# Designing a minibinder for a DUF523 domain-containing protein

The target was a DUF523 domain-containing protein from unclassified Candidatus Bathyarchaeota.

Target sequence: MIQDKRSRKIVVVAHCILNQNSRVLGIAYYPGMIKEIVDVLRKCEVGVVQMPCPELTYAGLLRGIQTKEQYDTPAFRRYCRQIASGIADQVQEYSRNGFKVLAVLGVDGSPTCGVDETSPGILIEELQSKLKERKVAVPMKGVRHKYASQDAAWLEKILA

Starting binder sequence: QKKITEKQLIKIQKKMQKNSKKFMKKLRKKYPGPKDFDKYFEKIRKYVKKNAKKMKRLKKLLQ

A model of the two together, with the target as the first chain:
Amino acid sequence: MIQDKRSRKIVVVAHCILNQNSRVLGIAYYPGMIKEIVDVLRKCEVGVVQMPCPELTYAGLLRGIQTKEQYDTPAFRRYCRQIASGIADQVQEYSRNGFKVLAVLGVDGSPTCGVDETSPGILIEELQSKLKERKVAVPMKGVRHKYASQDAAWLEKILA
Amino acid sequence: QKKITEKQLIKIQKKMQKNSKKFMKKLRKKYPGPKDFDKYFEKIRKYVKKNAKKMKRLKKLLQ
Repeated sequence: MIQDKRSRKIVVVAHCILNQNSRVLGIAYYPGMIKEIVDVLRKCEVGVVQMPCPELTYAGLLRGIQTKEQYDTPAFRRYCRQIASGIADQVQEYSRNGFKVLAVLGVDGSPTCGVDETSPGILIEELQSKLKERKVAVPMKGVRHKYASQDAAWLEKILA
Repeated sequence: QKKITEKQLIKIQKKMQKNSKKFMKKLRKKYPGPKDFDKYFEKIRKYVKKNAKKMKRLKKLLQ
């Protein structure tokens, strides 16, 4: 029996999918949101859990470009682990109550939020670890700025 | 082969961060308009790849 209009569908997104202003100065591909992705999320009536950007809050807006290897210190990894733990708690709570957490969307090439099976970003590695501990499986995809329409088409299929 | 300490690695990483800021500043001056964005992002991609290789080599030298 449905008592309200909630969709019971959740997608976890990296911050810069919703806010390109958080990217290192000079590398934003969009003025604000990655609109192709956001349009699909809205169309499919999913709720969004946003992952805070660890680069912005730890290194600052005016940070220089850094690689995963440059970011990968014990302190920064601990910071990402704290964020990942909070996200995993939310995912677990939705999942245990029969809601569908349909995807985690990272950003391709990001040292923190990239979804690369051989070298995922640091936040993604920590989130994968935390979800595994909780025995929750969620598909993950790195959004490609240059191919966002193709990634949006993929996402629409997953959410249907 | 010659090895480096953790303090030496941290010092090199700080210098790389400074150089990355200088690189981006110069690149923005060279490619100020949207017509050059493909070249702009290609230069950034190559720079980041070069720095990733450098960091992998430096971490192999860590004692």

All structures and outcomes here were predicted by computer, and none was tested experimentally.

## Design 1: K21V + F41L

In the binder, K21 on helix 1 rested against target G64, and F41 on helix 2 against target I27 and Y29. Making K21V + F41L lowered predicted binding. The variant had no reliable placement on the target. Both new side chains were smaller and may have fallen short of their partners, but their effects could not be separated.

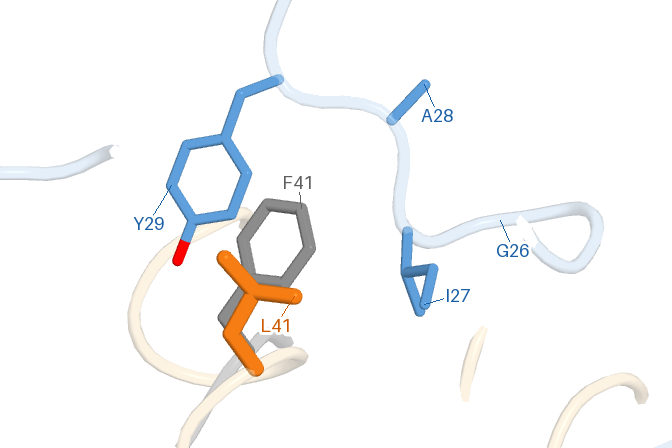
F41L beside target I27 and Y29, with the old side chain gray, the new one orange and target residues blue. These views use one predicted model apiece and draw its polar contacts as dashes; some don't hold up in repeat predictions, and the text doesn't count them.

## Design 2: I44V + M55K

On binder helix 2, I44 touched target I27, and M55 lay against target E69 and Q70. Predicted affinity for I44V + M55K fell sharply, and the binding arrangement became uncertain. Lysine might have seemed a natural partner for E69, but any attraction apparently failed to make up for replacing methionine, shortening I44, or both.

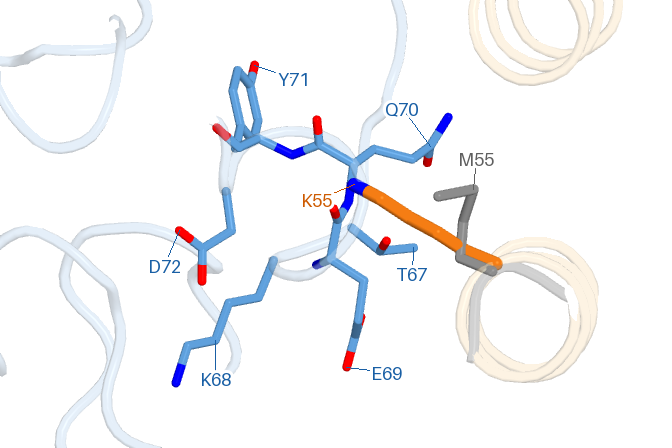
M55K near target E69 and Q70, with the variant overlaid on the earlier design's pose.

## Design 3: M16Y + K59Y

Binder M16 only grazed target Q70, while K59 hydrogen-bonded to the backbone of target E69. All told, M16Y + K59Y was expected to bind more weakly. No dependable complex emerged. Rigid rings may have fitted poorly where flexible chains had been, and K59Y also removed a positive charge near an acidic loop.

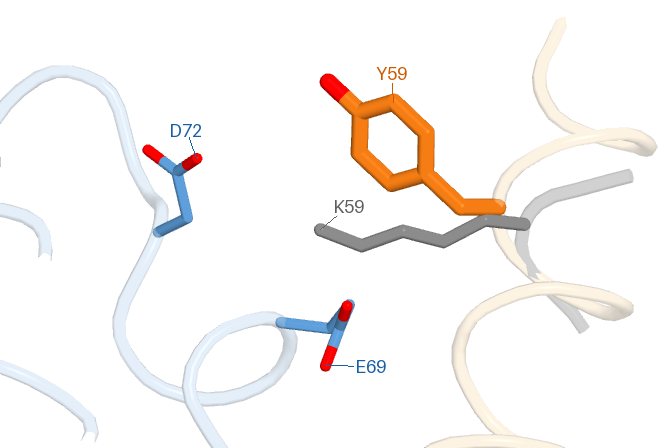
K59Y near target E69 and D72.

## Design 4: F41E

The ring of binder F41 lay against target I27 and Y29. With F41E, modelled binding went down, and the binder's position was unresolved. This sequence may have relied on the ring's nonpolar contact, which a charged carboxylate would replace poorly.

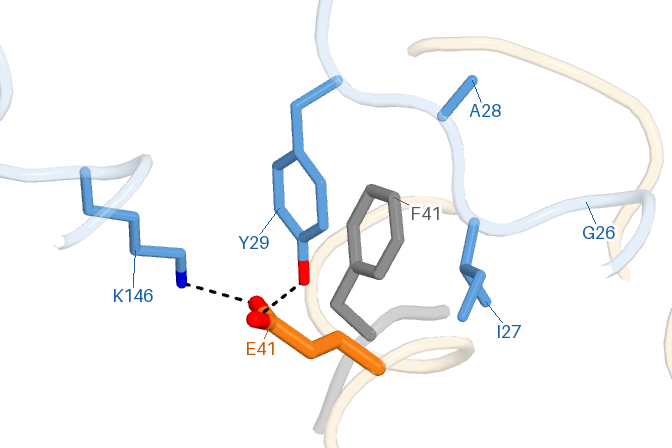
F41E with target I27, Y29 and K146.

## Design 5: S20G + F41M

Binder S20 hydrogen-bonded to the backbone of target I65, and F41 covered target I27 and Y29. Predicted affinity for S20G + F41M stayed about the same. G20 made no lasting contact, but M41 kept both of phenylalanine's partners, and binder F37 now met Y29. Flexible, nonpolar methionine seemed an adequate substitute for the ring, and the serine's bond appeared dispensable in this combination. The starting binder remained the parent sequence.

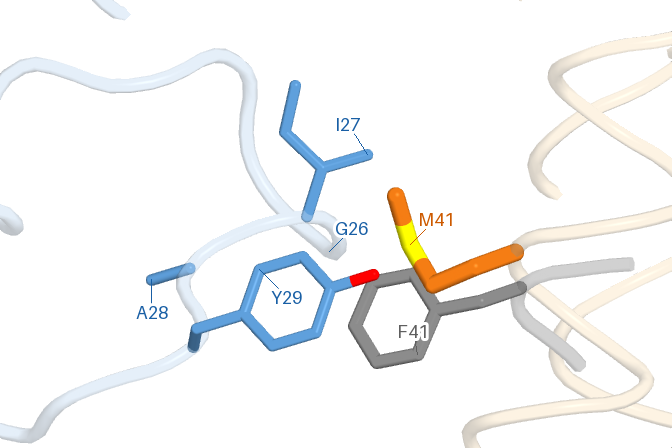
F41M beside target I27 and Y29.

## Design 6: K59H

Binder K59, near the end of helix 2, donated a hydrogen bond to the backbone of target E69. Overall, K59H was predicted to bind more weakly, and it could not be placed with confidence. Histidine is shorter than lysine and mostly uncharged. Together with the tyrosine variant, this suggested a need for reach and positive charge here.

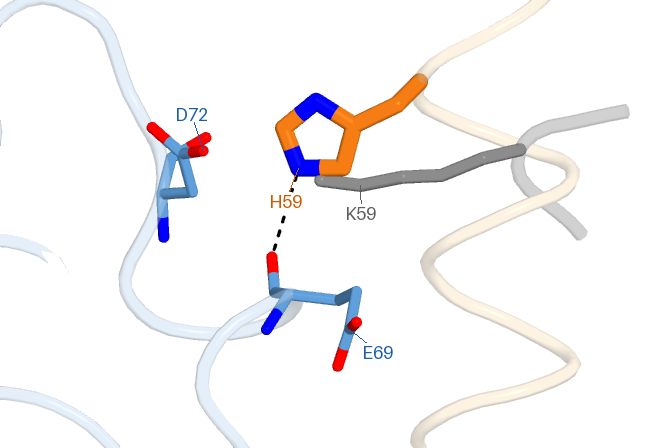
K59H near target E69 and D72.

## Design 7: K21E

Binder K21 lay against target G64. Reversing its charge with K21E reduced computed binding and left no trustworthy pose. Target R63 was nearby, yet an acid brought no net benefit. One interpretation was that this loop suited lysine's long stem and an amine able to bond to backbone carbonyls, both of which glutamate and valine lack.

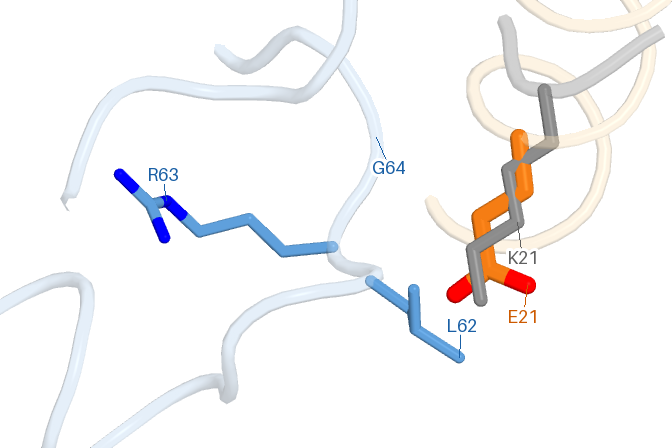
K21E near target L62, R63 and G64.

## Design 8: K56F

Binder K56 leaned on target E69. Predicted affinity for K56F went down, with no well-defined complex. Phenylalanine offered nonpolar bulk but no positive charge, probably a poor exchange beside a glutamate.

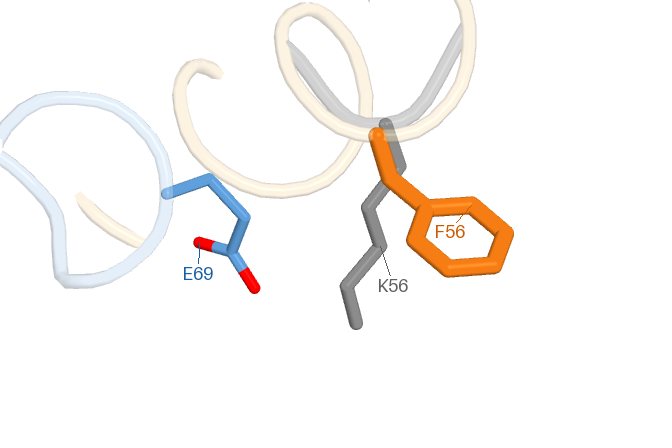
K56F near target E69.

## Design 9: R28M + V48L

On binder helix 1, R28 hydrogen-bonded to the backbone of target L25. On helix 2, V48 scarcely reached target I65 and T67. All told, R28M + V48L was predicted to bind much more strongly, and it became the parent sequence.

M28 traded the hydrogen bond for packing against target L25 and G26, while L48 settled onto I65 and T67. Elsewhere, binder M16 came against target Q70, and binder D38 formed a salt bridge with target K146. Methionine plausibly suited the nonpolar L25, and leucine's extra carbon probably closed a gap, although neither substitution was tried alone.

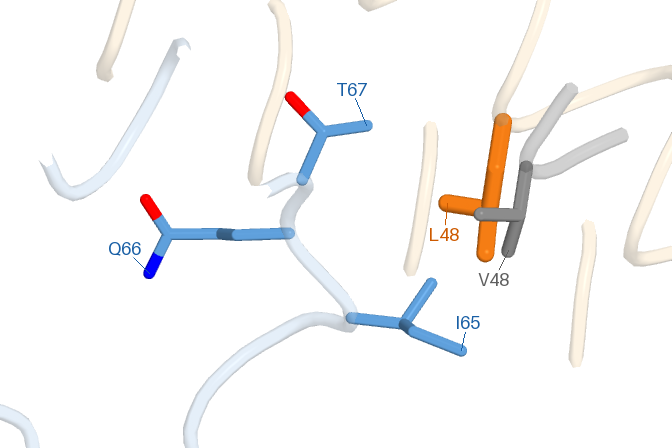
V48L beside target I65, Q66 and T67.

## Design 10: Q17E

Binder Q17, on helix 1, lay against target Q66 and hydrogen-bonded to it. Introducing Q17E raised predicted binding, and the substitution joined the parent sequence.

E17 still touched Q66, but now also rested on target G64 and hydrogen-bonded to its backbone. Binder Q13 picked up a hydrogen bond to Q66 and contact with target Q70. A carboxylate is a good acceptor for a backbone NH, so the gain may have come from anchoring the loop while leaving Q66 free for another partner.

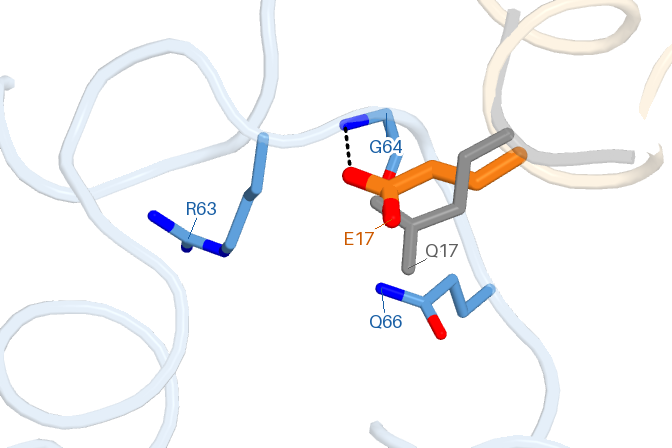
Q17E with target R63, G64 and Q66.

## Design 11: Y40V + I44A

Binder Y40 lay on target G26 and hydrogen-bonded to its backbone, while I44 now only brushed target I27 and I65. Predicted affinity for Y40V + I44A dropped steeply.

V40 had no persistent contact, and A44 only skimmed I65. Binder M24 and M28 lost G26, and S20 lost its bond to I65. New contacts from binder E6 to target P74, A75 and R78 did not compensate. Shrinking both side chains probably removed support for the G26 loop and let the binder shift.

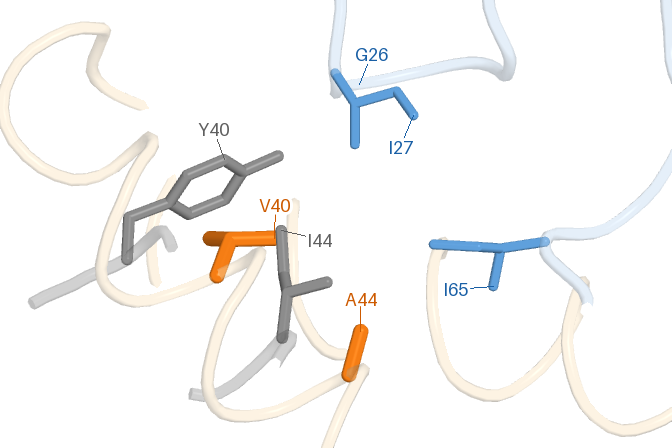
Y40V + I44A near target G26, I27 and I65.

## Design 12: Y40N + M55E

In the parent sequence, Y40 still held target G26 through packing and a backbone hydrogen bond, and M55 lay against target E69 and Q70. On balance, Y40N + M55E was expected to bind far more weakly, and its placement was unreliable. Asparagine can form hydrogen bonds but lacks tyrosine's reach and flat face, while E55 risked repelling E69. Either could have caused the loss.

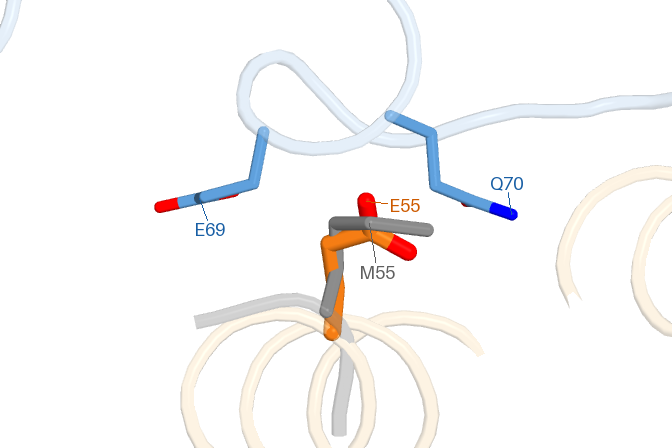
M55E near target E69 and Q70.

## Design 13: Q13N + F37V

Binder Q13 hydrogen-bonded to target Q66 and touched Q70, while F37 rested on target Y29. With Q13N + F37V, modelled binding went up, and both substitutions entered the parent sequence.

N13 lay against Q70 and hydrogen-bonded to its backbone and side chain, whereas V37 kept only a faint contact with Y29. The shorter amide seemed well spaced for Q70, but a contribution from F37V could not be excluded.

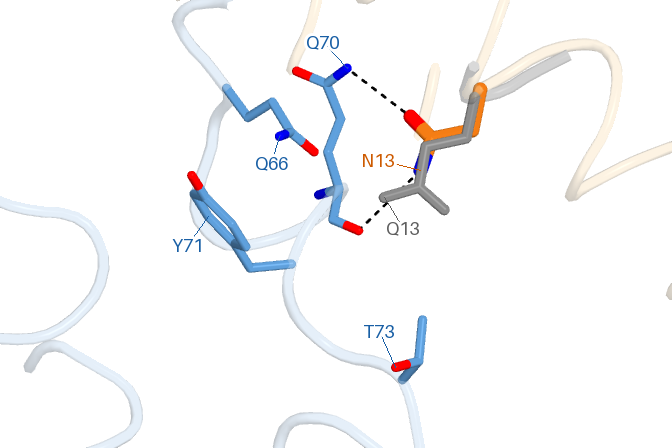
Q13N with target Q66, Q70, Y71 and T73.

## Design 14: N13S + S20D

Binder N13 was hydrogen-bonded to target Q70, and S20 by now made only marginal contact with target I65. Predicted affinity for N13S + S20D fell a long way.

S13 lost steady contact with the target. D20 pressed against I65 and hydrogen-bonded to Q70, and binder E17 gained a bond to target Q66. These new bonds evidently did not suffice. Serine may have been too short to replace the amide, and a charge beside nonpolar I65 may have been costly.

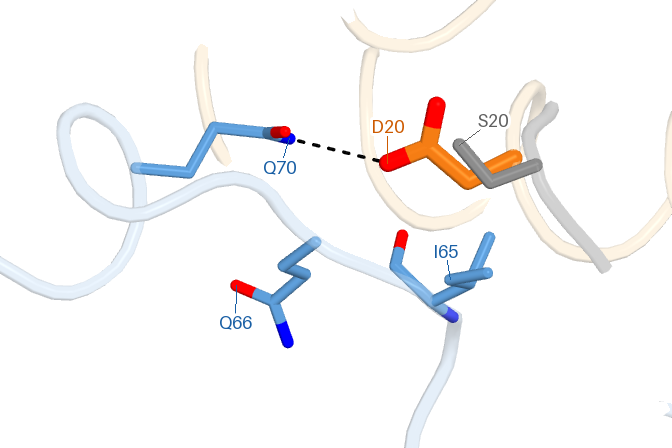
S20D with target I65, Q66 and Q70.

## Design 15: E17Y + F41E

Binder E17 contacted target G64 and Q66 and bonded to the G64 backbone, while F41 lay on target I27 and Y29. All told, E17Y + F41E was predicted to bind about as well as the parent sequence, which was retained.

Y17 reproduced glutamate's contacts, suggesting that negative charge was not essential there. E41 hydrogen-bonded to Y29, and binder V37 took up packing against I27 and Y29. Meanwhile, binder N13 lost its bond to the backbone of target Q70, and K21 lost its bond to the target L62 backbone and its contact with R63. Gains and losses may have cancelled.

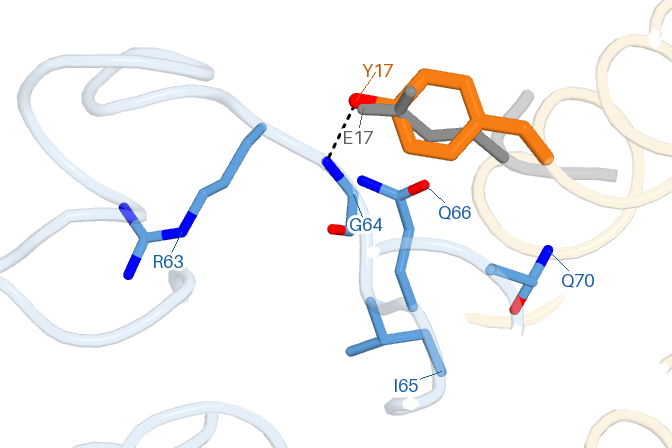
E17Y with target R63, G64, Q66 and Q70.

## Design 16: F41E

Binder F41 again started against target I27 and Y29. Making F41E alone left predicted binding essentially unchanged, and the substitution was not kept.

E41 exchanged that packing for a hydrogen bond to Y29, and binder K25 gained contact with target L25. The same substitution had weakened predicted binding in design 4. Contacts acquired since then probably made the binder less dependent on this ring.

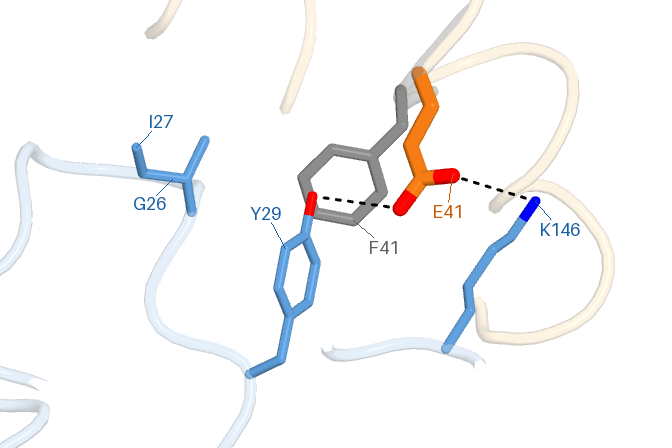
F41E with target I27, Y29 and K146.

## The final sequence

The best binder was design 13, carrying Q13N + Q17E + R28M + F37V + V48L. Its interface was modelled with confidence, and its predicted binding far exceeded that of the starting sequence.

Final binder sequence: QKKITEKQLIKINKKMEKNSKKFMKKLMKKYPGPKDVDKYFEKIRKYLKKNAKKMKRLKKLLQ

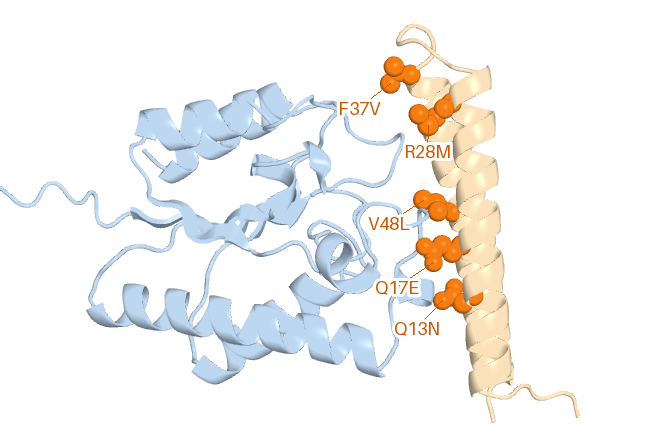
The final complex, with the target pale blue, the binder pale orange and side chains that differ from the start as orange spheres.

## What the predictions favored

Around target L25, G26, I65 and T67, the predictions favored substantial nonpolar side chains: binder M24, M28 and L48, with the ring and backbone hydrogen bond of Y40. Shrinking Y40 or I44 accompanied large predicted losses, though always alongside another substitution. Position 41 was more forgiving, accepting glutamate once the rest of the interface had improved.

Along the target stretch from L62 to D72, they favored well-spaced hydrogen bonds, often to backbone. An amide at binder position 13 engaged Q70, glutamate at 17 engaged G64, and lysine at 21 reached L62. Near target E69, binder M55 and A52 packed against the surface, K56 formed a salt bridge with E69, and K59 bonded to the E69 and D72 backbones. Binder D38 paired with target K146.

The predictions argued against an acid at binder position 21 and rings in place of K56 or K59. Less certainly, because the substitutions came in pairs, they disfavored either charge at 55, serine at 13 and aspartate at 20.